# Substitutions in a minibinder against a Knr4/Smi1-like protein

A phenylalanine sits beside a glutamate in a loop of our target, a Knr4/Smi1-like domain-containing protein from Pseudomonadota. What should a 63-residue minibinder offer this surface? All structures and binding effects here are computed, not measured, and may be mistaken.

Target: MHTIKHILEKFSNDPRIDVFPSDSPLPILPNCLSYPPDLAEFYKLCGGAQLFSPKNESISFTILPPQQIKQSNTEIVCTPCDDDISSSWYLICKTYNNDYISIDLSIERSGRCYDSNFEIHGVAGSCPIIALSFKELLMSIYTSDGDDIFWRNRNYGDAYD

Starting binder: RFDMPPEELRGLAERANERGLRFLIRKFDLVIASAREKGDEEKLREAIEARDLFIRLYEERRR

Backbone model:
């Protein structure tokens, strides 16, 4: 088990990673949602990170700065979907191909991360859970070394199950 | 953003339930609007064809 501080030490010591300064607060959430403690601690200590470089044909990831964290459906579908479970999903990471990973901010599913690639986002049965916490997301990206899509062989099931 | 191969996209839509097809229709309305604004005729044609498939499958799910 890694603490957020240990993860950020790893990031800061890795020349393939650019850790952004902490200069903006996390957005205010609706009353029924909350930030998981590991996510909240991360954003107290930094403002996101670029893991690996798209210029080297690595599979790179941007852990989003707070200004880009917003409800996933407003960006991907351009409308709220208040009666769908994706209504609690917020953008957390942008992938090398300009698609997104979402994180669940509901109490019930707190911290689950989903593949929110444009075509599959919101499509029940085809929308995988790719990490069970923000901390796991960070470490999964880091250990991938930019070499692959780390969730390709992962089986946490579908976001809608 | 939208770069899934046509056969893969068809498979996704054919497995989708009614709710998933509504998401696909909504998203491809956005693709069509963007392609029209940019004058990208090939993308526009591809997006319209995909959206028409999603609508047909959606109507089949409702029967």

Every substitution is made in the binder and compared with the running best.

## Round 1: p.Met4Arg

Problem: What does arginine do in the N-terminal loop?

Solution: It ranks far lower. Met4 packs against target Glu119 and hydrogen-bonds to it through the backbone. Arginine might seem a natural partner for glutamate, yet no reliable complex emerges.

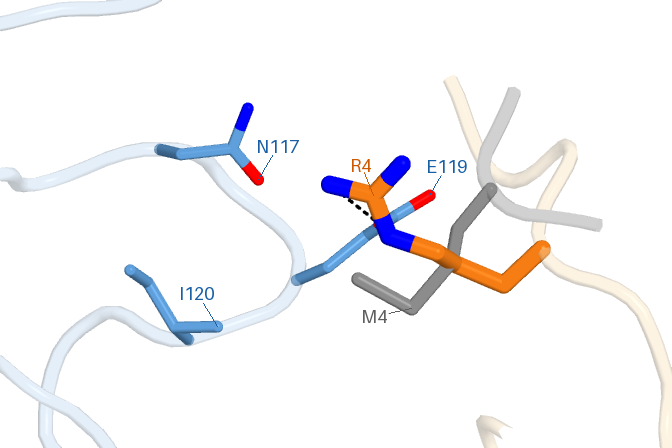
p.Met4Arg near target Asn117, Glu119 and Ile120, with the old side chain gray, the new orange and the target blue. In every panel, a dashed line is a polar contact in that particular model; the text counts only contacts that most of the models share.

## Round 2: p.Asn17Asp and p.Gly20Ser

Problem: What follows from an acid in the loop before helix 2 and a serine within that helix?

Solution: The pair ranks higher and becomes the running best. Position 17 still only grazes target Ala124. Ser20, however, packs on target Val123 and hydrogen-bonds to the Ala124 backbone, where glycine hardly made contact. Binder Arg19 also gains contacts. Serine plausibly fills a small polar gap, but neither substitution is tested alone.

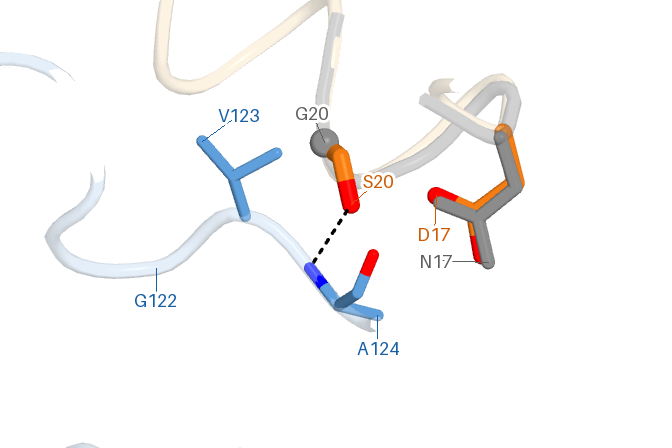
p.Gly20Ser and p.Asn17Asp beside target Gly122, Val123 and Ala124.

## Round 3: p.Arg1His

Problem: Does the first residue matter?

Solution: Histidine outperforms arginine in silico and is carried forward. Both merely brush the target around Asp99. Binder Phe28 now packs on target Phe118, so the benefit may be indirect.

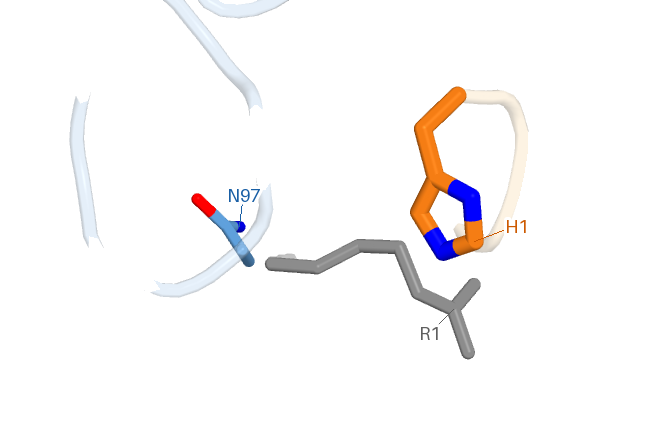
p.Arg1His near target Asn97, with the old binder laid onto the new pose.

## Round 4: p.Asp17Tyr

Problem: How does an aromatic ring fare between the helices?

Solution: The design ranks far lower. Tyr17 finds no lasting contact, and binder Arg19 loses its packing on target Asp84 and its bond to the Gly122 backbone. Perhaps aspartate helps shape the loop that positions Arg19.

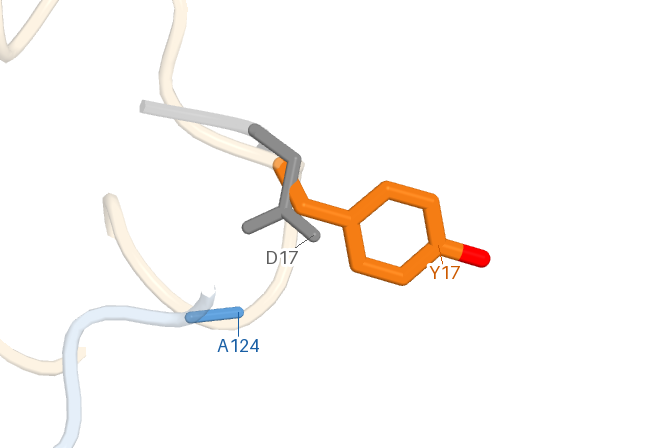
p.Asp17Tyr near target Ala124.

## Round 5: p.Lys27His

Problem: Can histidine stand in for lysine in helix 2?

Solution: It underperforms badly in silico. Lys27 hydrogen-bonds to the backbone of target Phe118, Glu119 and His121. Histidine keeps the packing on target Val77 and Phe118 but drops the Glu119 bond. A flexible chain ending in an ammonium group probably serves these clustered carbonyls better than a ring.

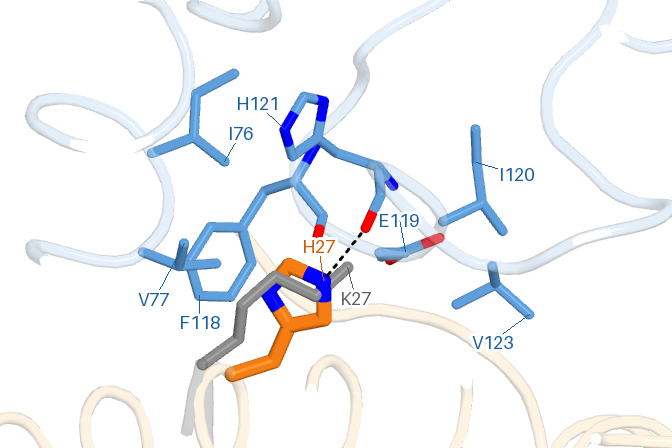
p.Lys27His among target Val77, Phe118, Glu119 and His121.

## Round 6: p.Met4Tyr and p.Lys27Tyr

Problem: What about tyrosines in both the N-terminal loop and helix 2?

Solution: Together they rank far lower, with no dependable pose. Met4's packing on target Glu119 and Lys27's hydrogen bonds are both at stake, so we cannot apportion the loss.

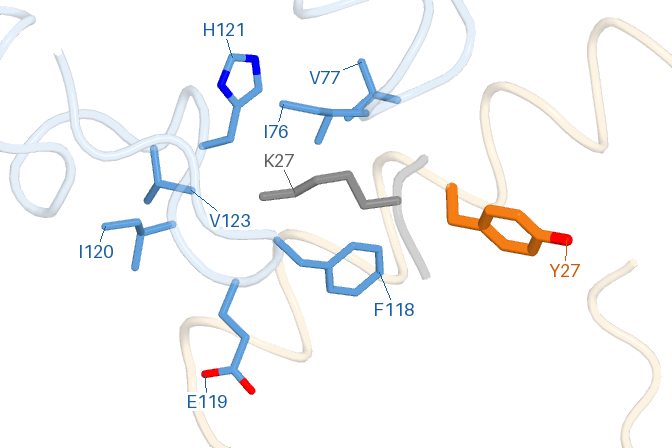
p.Lys27Tyr among target Val77, Phe118, Glu119 and His121.

## Round 7: p.Arg19Ser and p.Lys27Leu

Problem: Suppose helix 2 gives up two positive charges?

Solution: The variant falls far below the running best and cannot be placed confidently. Serine is too short to copy Arg19's salt bridge with target Asp84, and leucine's side chain cannot donate Lys27's hydrogen bonds. Either could be responsible.

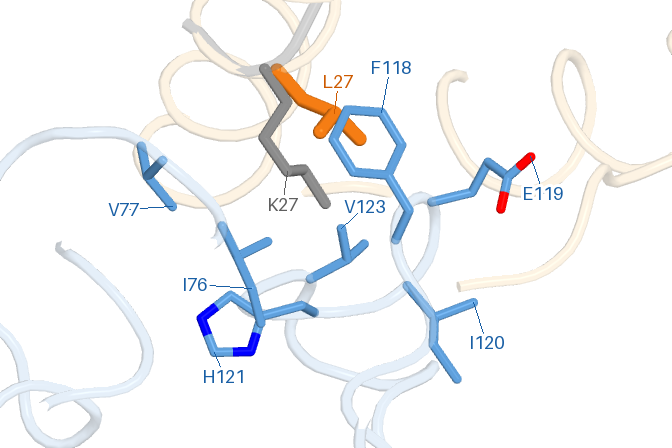
p.Lys27Leu near target Val77, Phe118 and His121, with the variant laid onto the earlier pose.

## Round 8: p.Arg19Val

Problem: What happens with valine alone at position 19?

Solution: It ranks far lower, leaving the pose uncertain. Besides pairing with target Asp84, Arg19 packs on Tyr160 and hydrogen-bonds to it and to the Gly122 backbone. Valine has neither the reach nor the polar groups for this.

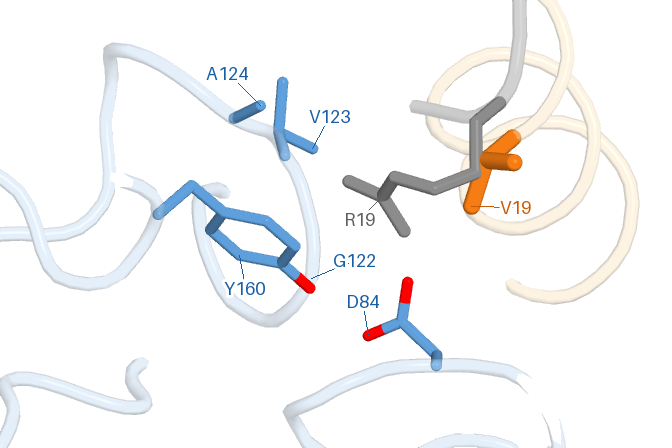
p.Arg19Val near target Asp84, Gly122 and Tyr160.

## Round 9: p.Phe2Thr and p.Asp17Leu

Problem: What if one loop becomes more polar and another less so?

Solution: This combination underperforms heavily in silico, and no trustworthy complex appears. It removes the ring that packs on target Phe118 and Glu119, along with the loop aspartate. Their effects cannot be separated.

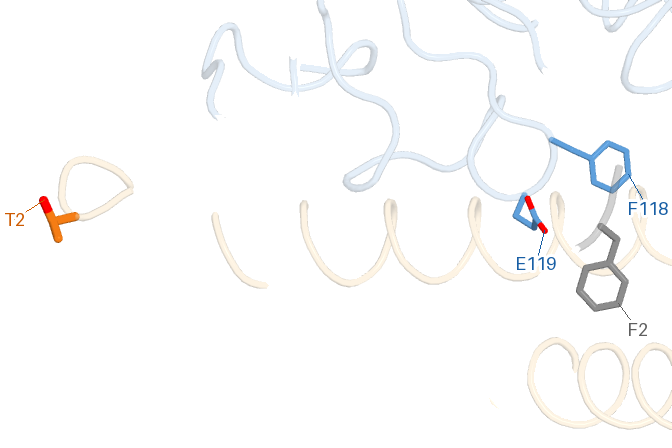
p.Phe2Thr near target Phe118 and Glu119, with the variant laid onto the earlier pose.

## Round 10: p.Asp17Val

Problem: How does a compact, branched residue do at position 17?

Solution: It ranks far lower. Valine skims target Ala124 just as aspartate does, so direct contact explains little. As with tyrosine, binder Arg19 loses its bond to target Gly122, again suggesting an effect on loop shape.

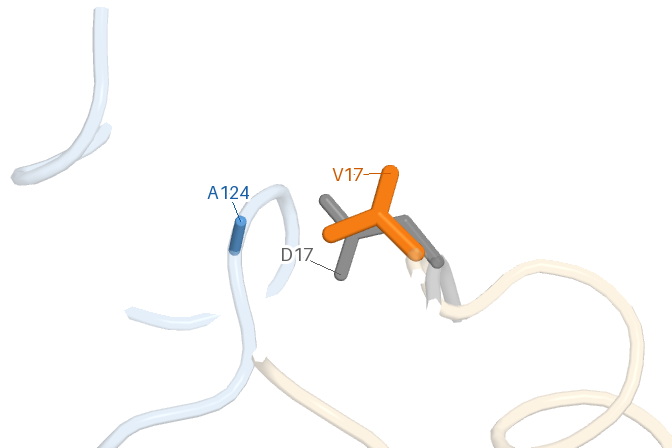
p.Asp17Val near target Ala124.

## Round 11: p.Leu12Glu

Problem: What does an acid do in helix 1?

Solution: The design ranks lower. Leu12 packs on target Val123 and Ser126, while glutamate keeps only Val123. A carboxylate is probably a poorer neighbor for that nonpolar side chain.

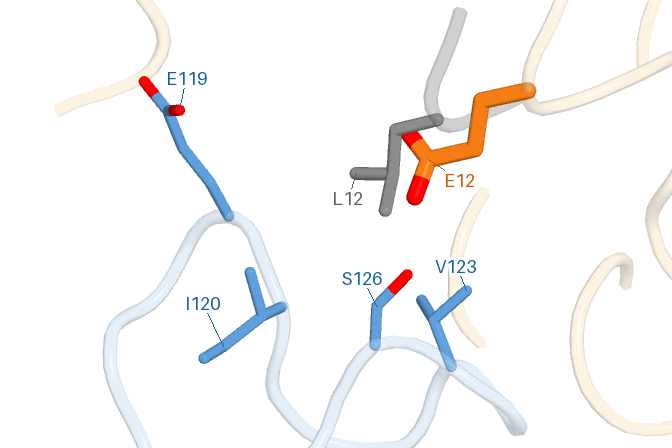
p.Leu12Glu beside target Val123 and Ser126.

## Round 12: p.Asp17Glu and p.Leu30Tyr

Problem: How do a longer loop acid and a ring in helix 2 combine?

Solution: In silico, they underperform by a wide margin. Leu30 covers target Val77 and Cys78, but tyrosine holds only Cys78. Glu17 still just grazes target Ala124, and binder Phe2 leaves target Phe118 and Glu119. Either substitution may contribute.

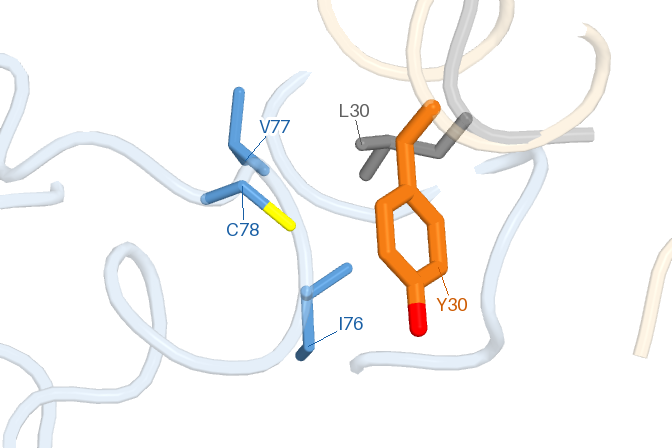
p.Leu30Tyr beside target Ile76, Val77 and Cys78.

## Round 13: p.Arg15Asn and p.Ala16Leu

Problem: What comes of changing the end of helix 1 and the adjoining loop?

Solution: The pair ranks lower. Asn15 loses arginine's faint contact with target Ser126. Leu16 gains packing on target Val123, but binder Leu12 loses it, while Met4 and Leu9 stop packing on target Glu119. The new contact may displace older ones.

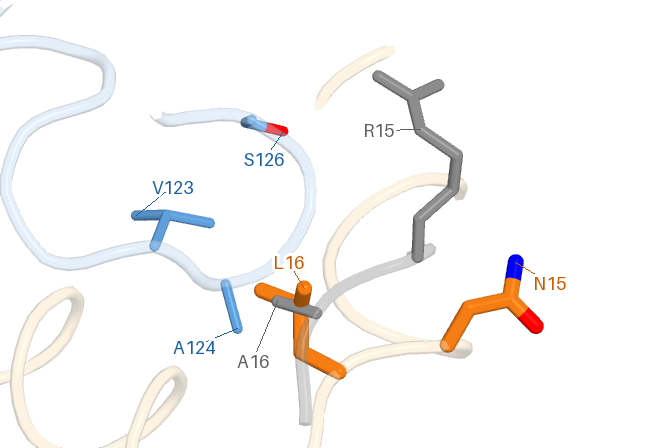
p.Ala16Leu and p.Arg15Asn near target Val123, Ala124 and Ser126.

## Round 14: p.Leu9Tyr

Problem: How does tyrosine compare with leucine in helix 1?

Solution: It ranks far lower. Leu9 rests against target Glu119, whereas tyrosine has no stable partner, and binder Asp3 loses its backbone bond to Glu119. The ring may fit this corner poorly.

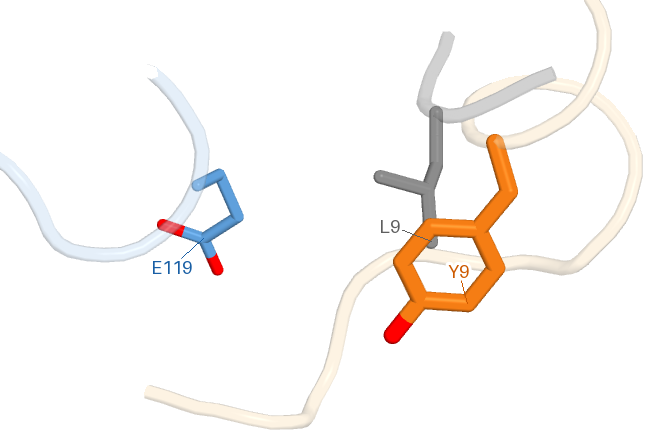
p.Leu9Tyr near target Glu119.

## Round 15: p.Arg19Ala

Problem: What if position 19 keeps only a methyl group?

Solution: Alanine underperforms in silico, though less severely than valine. Arginine's links to target Asp84, Gly122 and Tyr160 vanish, while binder Arg22 pairs with target Asp83. Losing those links probably hurts both variants, and alanine's greater comfort in a helix may soften the loss.

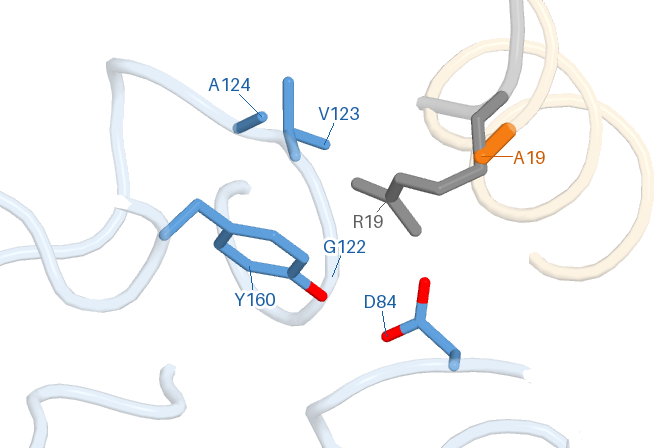
p.Arg19Ala near target Asp84, Gly122 and Tyr160.

## Round 16: p.Phe28Arg

Problem: What does trading a ring for a charge do in helix 2?

Solution: Arginine ranks higher and is kept. Packing on target Phe118 gives way to a salt bridge with Glu119, which binder Lys27 now also packs against. Binder Phe2 shifts to target Asn97, and Asp3 loses its backbone bond to Glu119. The charge pairing apparently outweighs what is lost.

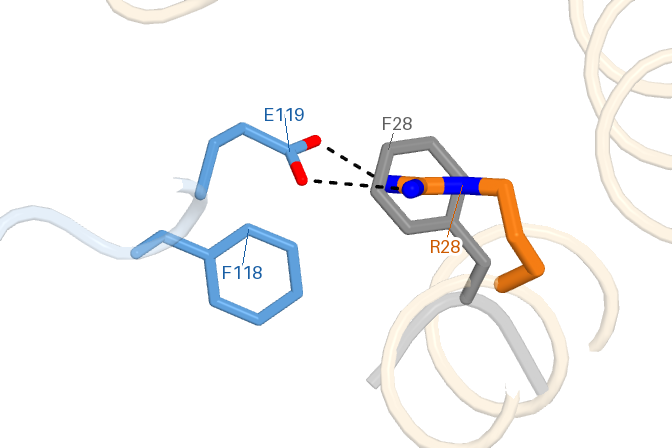
p.Phe28Arg beside target Phe118 and Glu119.

## The resulting design

The overall best carries p.Arg1His, p.Asn17Asp, p.Gly20Ser and p.Phe28Arg. It ranks far higher than the start, with a confidently predicted interface.

Final binder: HFDMPPEELRGLAERADERSLRFLIRKRDLVIASAREKGDEEKLREAIEARDLFIRLYEERRR

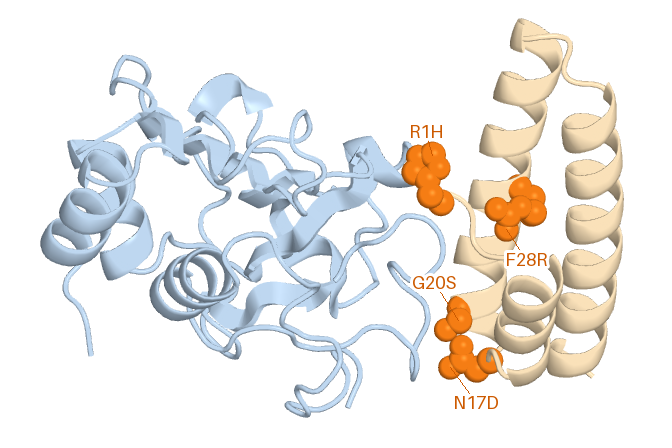
The final complex, with the target pale blue, the binder pale orange and the substituted side chains as orange spheres.

## What this target wants

The predictions favor long, positively charged side chains along binder helix 2: Arg19 for target Asp84, Gly122 and Tyr160, Lys27 for the backbone of Phe118, Glu119 and His121, and Arg28 for the Glu119 carboxylate. Placement matters, since arginine at position 4 fares badly beside that same glutamate.

They also favor nonpolar packing, with binder Met4 and Leu9 on target Glu119, Leu12 on Val123, and Leu30 on Val77 and Cys78. Binder Phe23, Leu24 and Val31 add to this surface, though they are never varied. Small, polar Ser20 and loop Asp17 are favored as a pair, and histidine is preferred to arginine at position 1.

They argue against shortening Arg19, replacing Lys27, or putting an acid at position 12 or tyrosine at position 9. They also disfavor tyrosine or valine at position 17, a residue that matters despite hardly meeting the target.